Scientist: The binder covers a patch on a Methylobacterium response regulator where acidic loop residues lead into a helix bearing two aromatic side chains, beside a proline-containing loop.

The target is: MAKDFLAGHRVLVVEDDYFIASDLKGELVAAGATVIGPAPSVEAALDLLEEDRPDAAILDVNLLDEKVFPVADALTSDGVPFCFMSGYDRRGMPERYATACWLQKPLGRPKLMSELRRLLDRAA

The starting design, a 64-residue minibinder, is: MSEPRRERLRRLFRRIFGRDGGRAAEELYERILDDPLFDDPDNRFTEEDLARQIRRDVKKLERR

Predicted structure:
Amino acid sequence: MAKDFLAGHRVLVVEDDYFIASDLKGELVAAGATVIGPAPSVEAALDLLEEDRPDAAILDVNLLDEKVFPVADALTSDGVPFCFMSGYDRRGMPERYATACWLQKPLGRPKLMSELRRLLDRAA
Amino acid sequence: MSEPRRERLRRLFRRIFGRDGGRAAEELYERILDDPLFDDPDNRFTEEDLARQIRRDVKKLERR
Repeated sequence: MAKDFLAGHRVLVVEDDYFIASDLKGELVAAGATVIGPAPSVEAALDLLEEDRPDAAILDVNLLDEKVFPVADALTSDGVPFCFMSGYDRRGMPERYATACWLQKPLGRPKLMSELRRLLDRAA
Repeated sequence: MSEPRRERLRRLFRRIFGRDGGRAAEELYERILDDPLFDDPDNRFTEEDLARQIRRDVKKLERR
């Protein structure tokens, strides 16, 4: 990444598709971030959050057999900004997350990176 | 990380997915084992998560 765009920041990634998770980690690391995870499940993500506090998170809404919202709840409680990634449909989004950052898959990585920068700048 | 761990998982996945003709599954788990995430100490994908990934992706291919 041309600017060490995310240098010094720790980003949690929650995504159950192994190859998508690998690609996301590669891009975040290339931008200078430290990646917490990737975690393929709510349980794995919550375990990581007991050990570490990220500066921001990227959450795939639809994990294999569950929704990611318990992780979003934990992040909200800790004051950690995050952005959802989801496929086709926002149906089932809890009202408490109506104004949350939301990125529809498939999405260009520049847009993902710019939204992460915005979240990190806002929290600082 | 370790060639023994990689070989152990290869044997496990071959047992789960590969009788004769398990070429699609083999391509997928070899790709997983070759991916940089496999040796990443921060990776939280368990063997069960990986098997689930392969099962899901093979099923998609078999629909063709």

How do they meet?

Colleague: The binder's second and third helices, and the loop between them, lie over target D16, D17, Y18 and F19 and reach across to P38 and P40. All structures and binding outcomes here are computed predictions, with nothing measured experimentally.

Scientist: Each round builds on the best design so far, the baseline, and is compared with it. What is the expected effect of the binder replacement R55→I?

Colleague: Essentially none is predicted. Neither arginine nor isoleucine makes lasting contact with the target from this third-helix position, and the baseline stays.

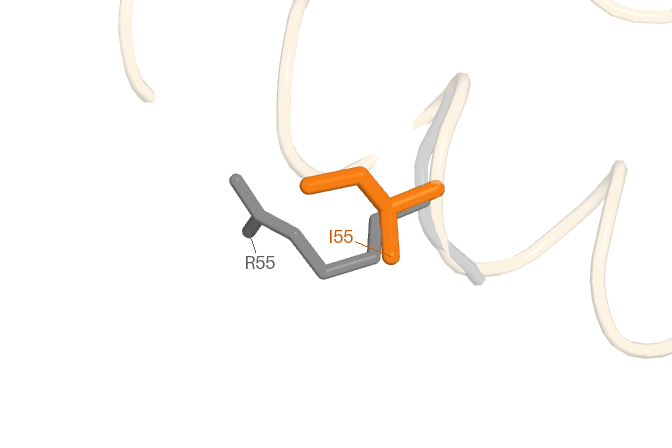
R55→I, with the old side chain gray and the new one orange; target residues, blue in close-ups, are too distant to appear. In every panel, a dashed line is a polar contact in that particular model; the discussion ignores those that don't recur across predictions.

Scientist: Would R44→I/F45→K help or hurt the interaction?

Colleague: Hurt badly, by prediction. In the baseline's loop, R44 lies against target A39 and L48, while F45 nestles among D16, D17, Y18, A21, P38 and P40. The variant cannot be placed reliably. Exchanging that ring for a charge is a plausible cause, though the replacements aren't separated.

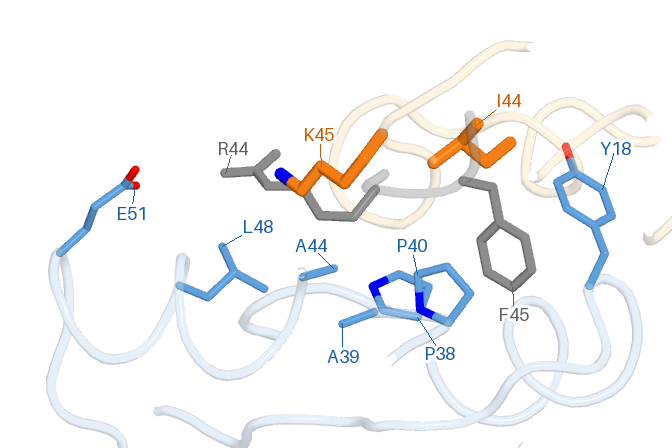
R44→I/F45→K laid onto the earlier pose, near target Y18, P38, P40 and L48.

Scientist: If we introduce D42→G, should we expect improvement?

Colleague: Yes, improvement is expected, and this becomes the baseline. The loop gives up a salt bridge to target K25, and glycine only brushes G37 and P38. The contacts don't explain the gain; perhaps glycine lets the loop bend more comfortably.

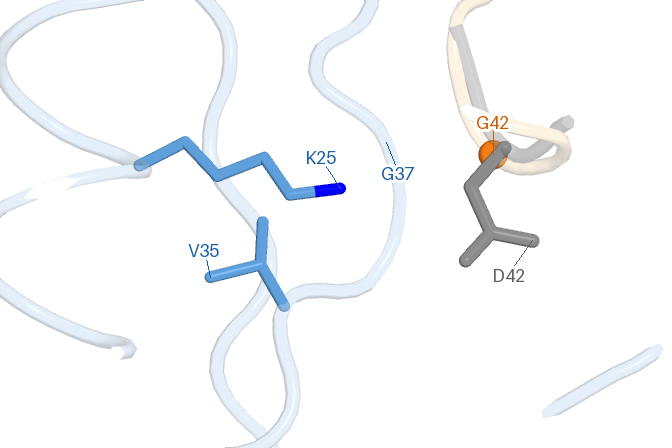
D42→G with target K25, V35 and G37.

Scientist: What should L37→F do to binding?

Colleague: It is expected to diminish it sharply, so leucine stays. Either side chain rests on target Y18, S22 and P38, but with phenylalanine, binder R44 loses its backbone hydrogen bond to P38 and its contact with A39, and binder F45 leaves P38. The larger ring probably displaces the rest of the loop.

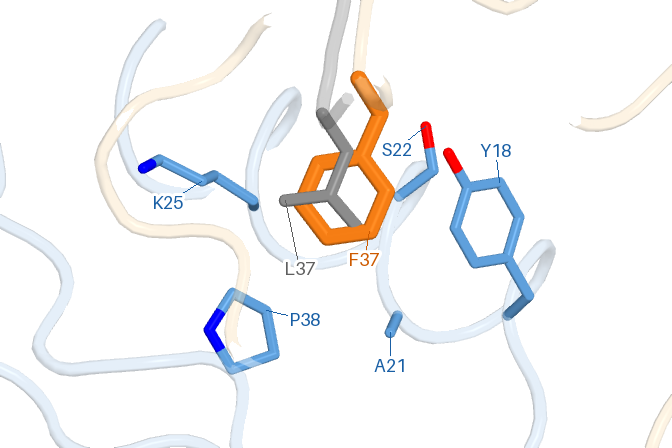
L37→F with target Y18, S22 and P38.

Scientist: Does L28→R help or hurt?

Colleague: Neither, really, in the prediction, so it isn't kept. Arginine in the second helix leans on target F19, which leucine only grazes. Binder Y29 takes over from R31 against F19, and hydrogen bonds to target D17 and Y18 appear, while binder I32 loses its backbone bond to Y18. These exchanges may cancel out.

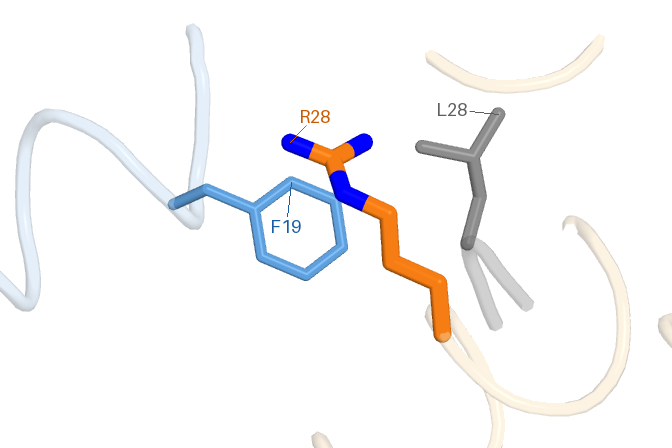
L28→R beside target F19, with the old binder laid onto the new pose.

Scientist: Should we expect N43→V to improve the binder?

Colleague: No, expect a steep decline, so asparagine remains. Both residues skim target G37 and P38, and only a faint contact with Y18 disappears, which hardly explains it. Valine branches close to the backbone and may be unable to adopt the shape this loop needs.

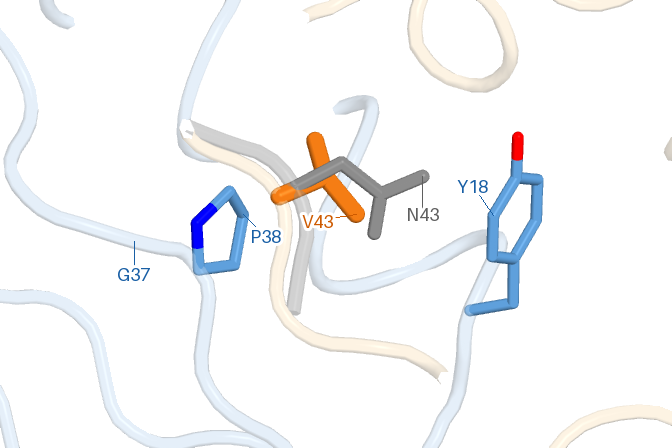
N43→V with target Y18, G37 and P38.

Scientist: What is the expected effect of Q53→H?

Colleague: Weaker predicted binding, and the baseline holds. Glutamine in the third helix hydrogen-bonds to the backbone of target Y18. Histidine adds contact with F19 but loses that bond, and binder I32 loses its bond to Y18 too. The rigid ring probably cannot place a polar group where glutamine does.

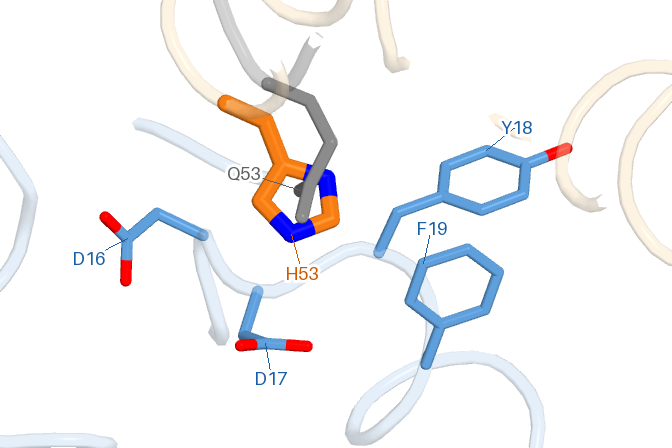
Q53→H with target D16, D17, Y18 and F19.

Scientist: Would I32→V/R44→K help or hurt?

Colleague: Neither; predicted binding is about level, and neither is carried forward. Valine in the second helix still meets target Y18 and F19, lysine still meets A39 and L48, and both keep their backbone hydrogen bonds. These similar side chains seem to do the same jobs.

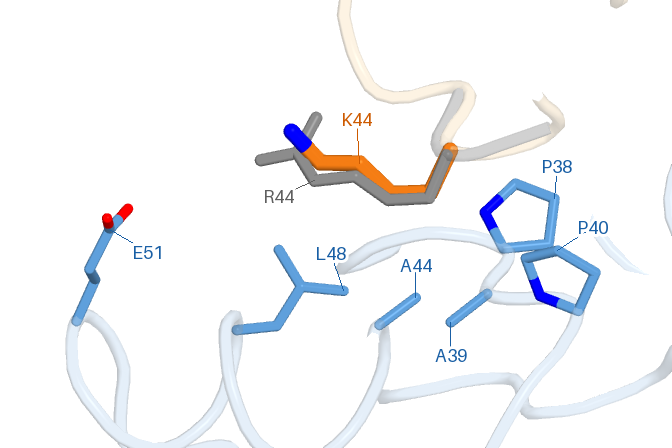
R44→K with target P38, A39 and L48.

Scientist: If we introduce N43→S/R44→A, should the binder improve?

Colleague: No, expect no meaningful change, so the baseline stands. Alanine no longer reaches target L48, but keeps the contact with A39 and the backbone bond to P38. Serine loses the faint Y18 contact just as valine does, suggesting that valine's trouble at binder position 43 lies in its shape.

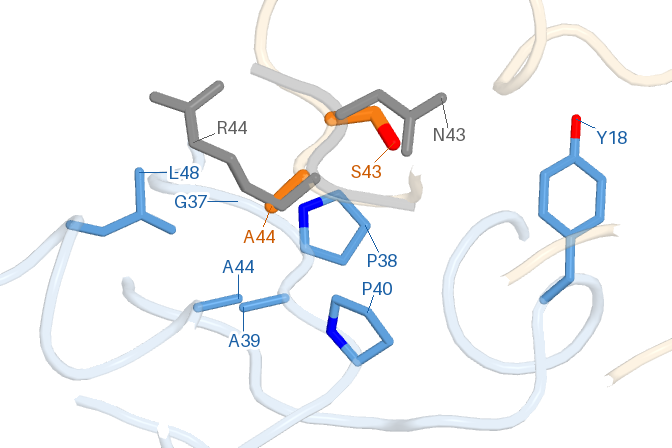
N43→S/R44→A with target G37, P38, A39 and L48.

Scientist: How is F38→I/G42→T expected to affect binding?

Colleague: It is predicted to weaken it, and the pair is dropped. Binder residue 38 keeps its backbone bond to target Y18, and threonine adds hydrogen bonds to K25 and the G37 backbone. Extra bonds need not mean a better design: losing glycine's flexibility or phenylalanine's bulk could outweigh them.

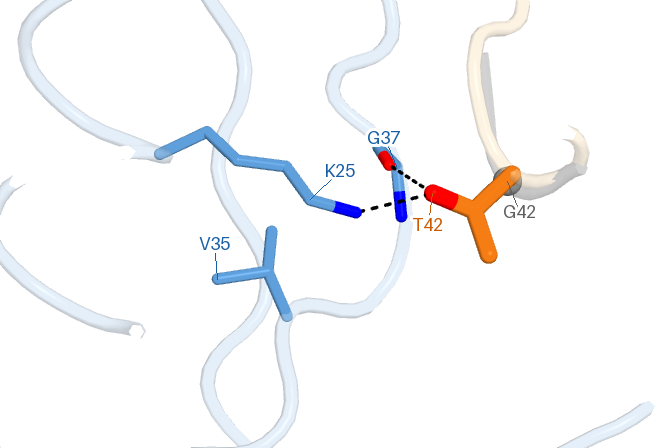
G42→T with target K25, V35 and G37.

Scientist: Would D35→R/R44→F help or hurt the interaction?

Colleague: Hurt, by a large predicted margin, so both are set aside. Arginine gains a salt bridge to target D23 but lacks aspartate's hydrogen bond to S22. Phenylalanine lies on target G37 and L48 without the backbone bond to P38, and binder F45 also loses P38. This resembles the loop disturbance with L37→F, though either replacement could be responsible.

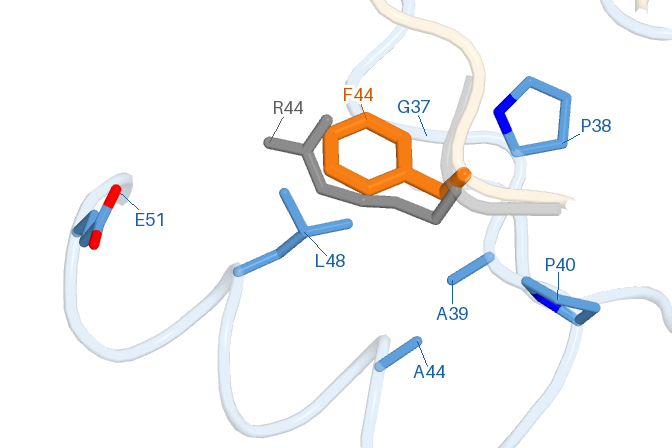
R44→F with target G37, P38, A39 and L48.

Scientist: Should we expect an improvement from R44→A/L61→I?

Colleague: No, expect a decline, leaving the baseline unchanged. Alanine again keeps the backbone bond to target P38 and loses L48, while position 61 in the third helix has no stable target contact either way. Since alanine is tolerated alongside N43→S, L61→I may disturb the binder's own packing, but no round isolates it.

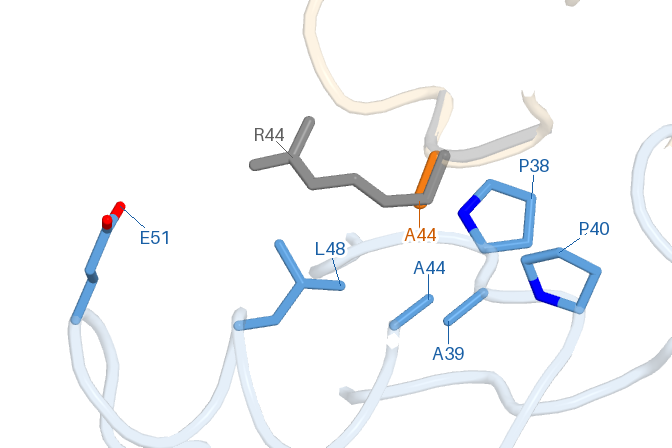
R44→A with target P38, A39 and L48.

Scientist: What effect is expected from L28→V/R52→E?

Colleague: It is expected to enhance binding, and both join D42→G in the baseline. The contacts hardly change: binder residue 28 still grazes target F19, and residue 52, in the third helix, still rests on L64. Altered charge balance or packing within the binder might contribute, but neither replacement can take the credit alone.

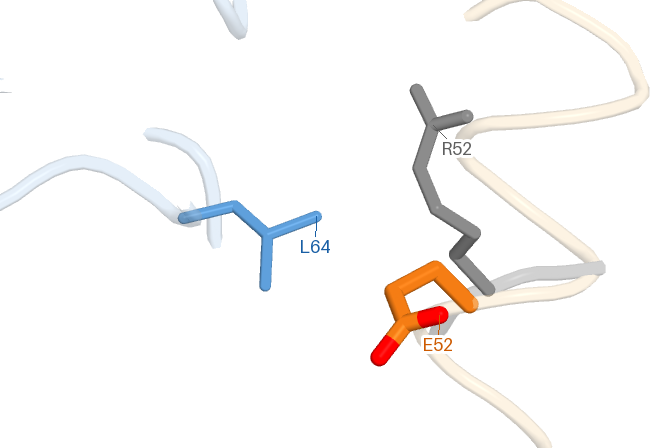
R52→E with target L64.

Scientist: Does R56→E help or hurt?

Colleague: It hurts greatly in the prediction, so arginine stays. From the third helix, R56 forms a salt bridge with target D16 and hydrogen-bonds to its backbone. Glutamate loses both, and this acidic stretch probably repels it. Binder I32 also loses its backbone bond to target Y18.

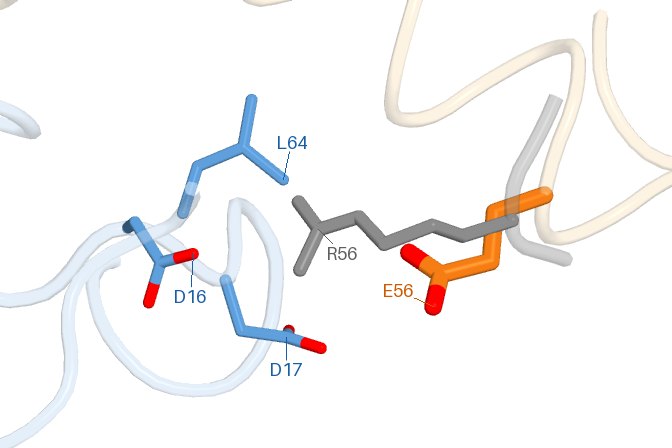
R56→E with target D16, D17 and L64.

Scientist: If we introduce R5→M, should we expect a better binder?

Colleague: No, expect much the same, and it isn't adopted. This first-helix position has no persistent contact with the target, whether charged or hydrophobic.

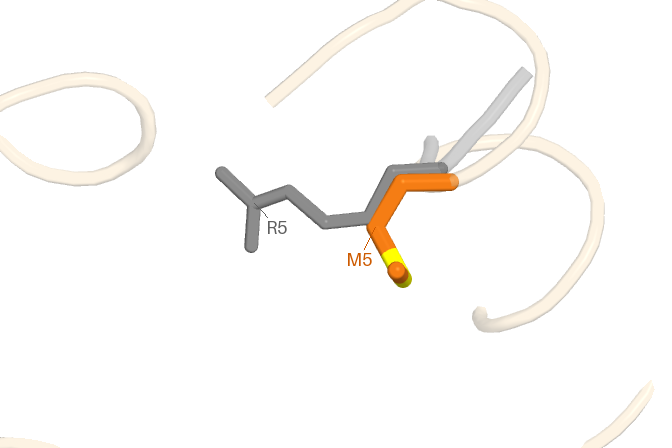
R5→M, with no target residue near enough to be drawn.

Scientist: What is the expected effect of F45→E?

Colleague: A large loss of predicted binding, so phenylalanine is retained. Its ring fits against target Y18, A21, P38 and P40, whereas the variant has no dependable placement. Glutamate would put a negative charge into a largely nonpolar hollow bordered by D16 and D17, a likely mismatch on both counts.

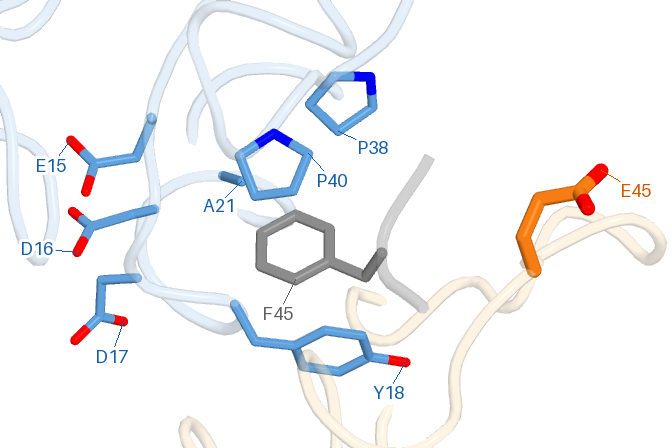
F45→E laid onto the earlier pose, among target D16, D17, Y18, A21, P38 and P40.

Scientist: Would D35→N/E47→P help or hurt?

Colleague: Neither, as modelled, and the baseline stays. Asparagine preserves the contact with target Y18 and the hydrogen bond to S22, so the charge at binder position 35 appears dispensable. Position 47 doesn't engage the target and sits near the start of the third helix, where proline is often tolerated.

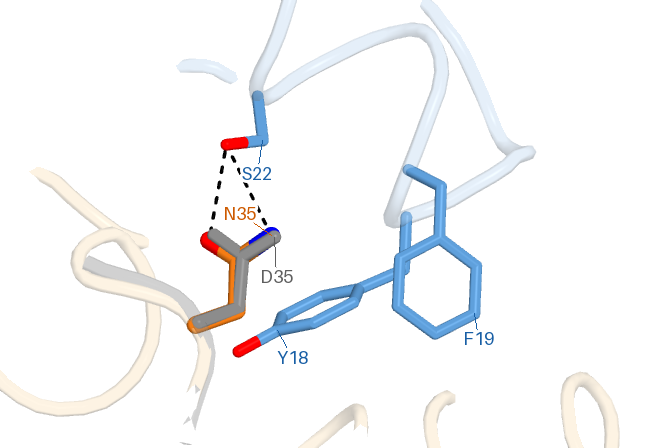
D35→N with target Y18, F19 and S22.

Scientist: Which design is best overall?

Colleague: The one carrying L28→V/D42→G/R52→E. It is predicted to be far better than the start, with a confidently modelled interface.

Its sequence is: MSEPRRERLRRLFRRIFGRDGGRAAEEVYERILDDPLFDDPGNRFTEEDLAEQIRRDVKKLERR

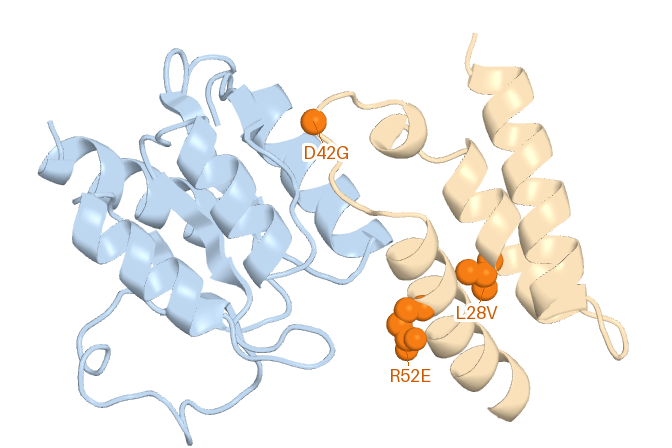
The final complex, with the target pale blue, the binder pale orange and the side chains changed from the start as orange spheres.

Scientist: What does this target want from a binder?

Colleague: The predictions favor nonpolar packing around target Y18, F19 and P38, edged by well-placed polar groups. On the binder, that means phenylalanine at 45, leucine at 37, and isoleucine or valine at 32. Arginine at 56 pairs with target D16, glutamine at 53 bonds to the Y18 backbone, and aspartate or asparagine at 35 bonds to S22.

They also favor a binder loop that keeps the backbone of residue 44 bonded to target P38, with glycine at 42 and asparagine or serine at 43. Arginine, lysine and alanine at 44 all preserve that bond. Valine at 28 and glutamate at 52 are favored as a pair.

The predictions argue against a charge at 45, an acid at 56, histidine at 53, a bulky ring at 37 and valine at 43. Preserving the loop's fit appears to matter more than adding contacts.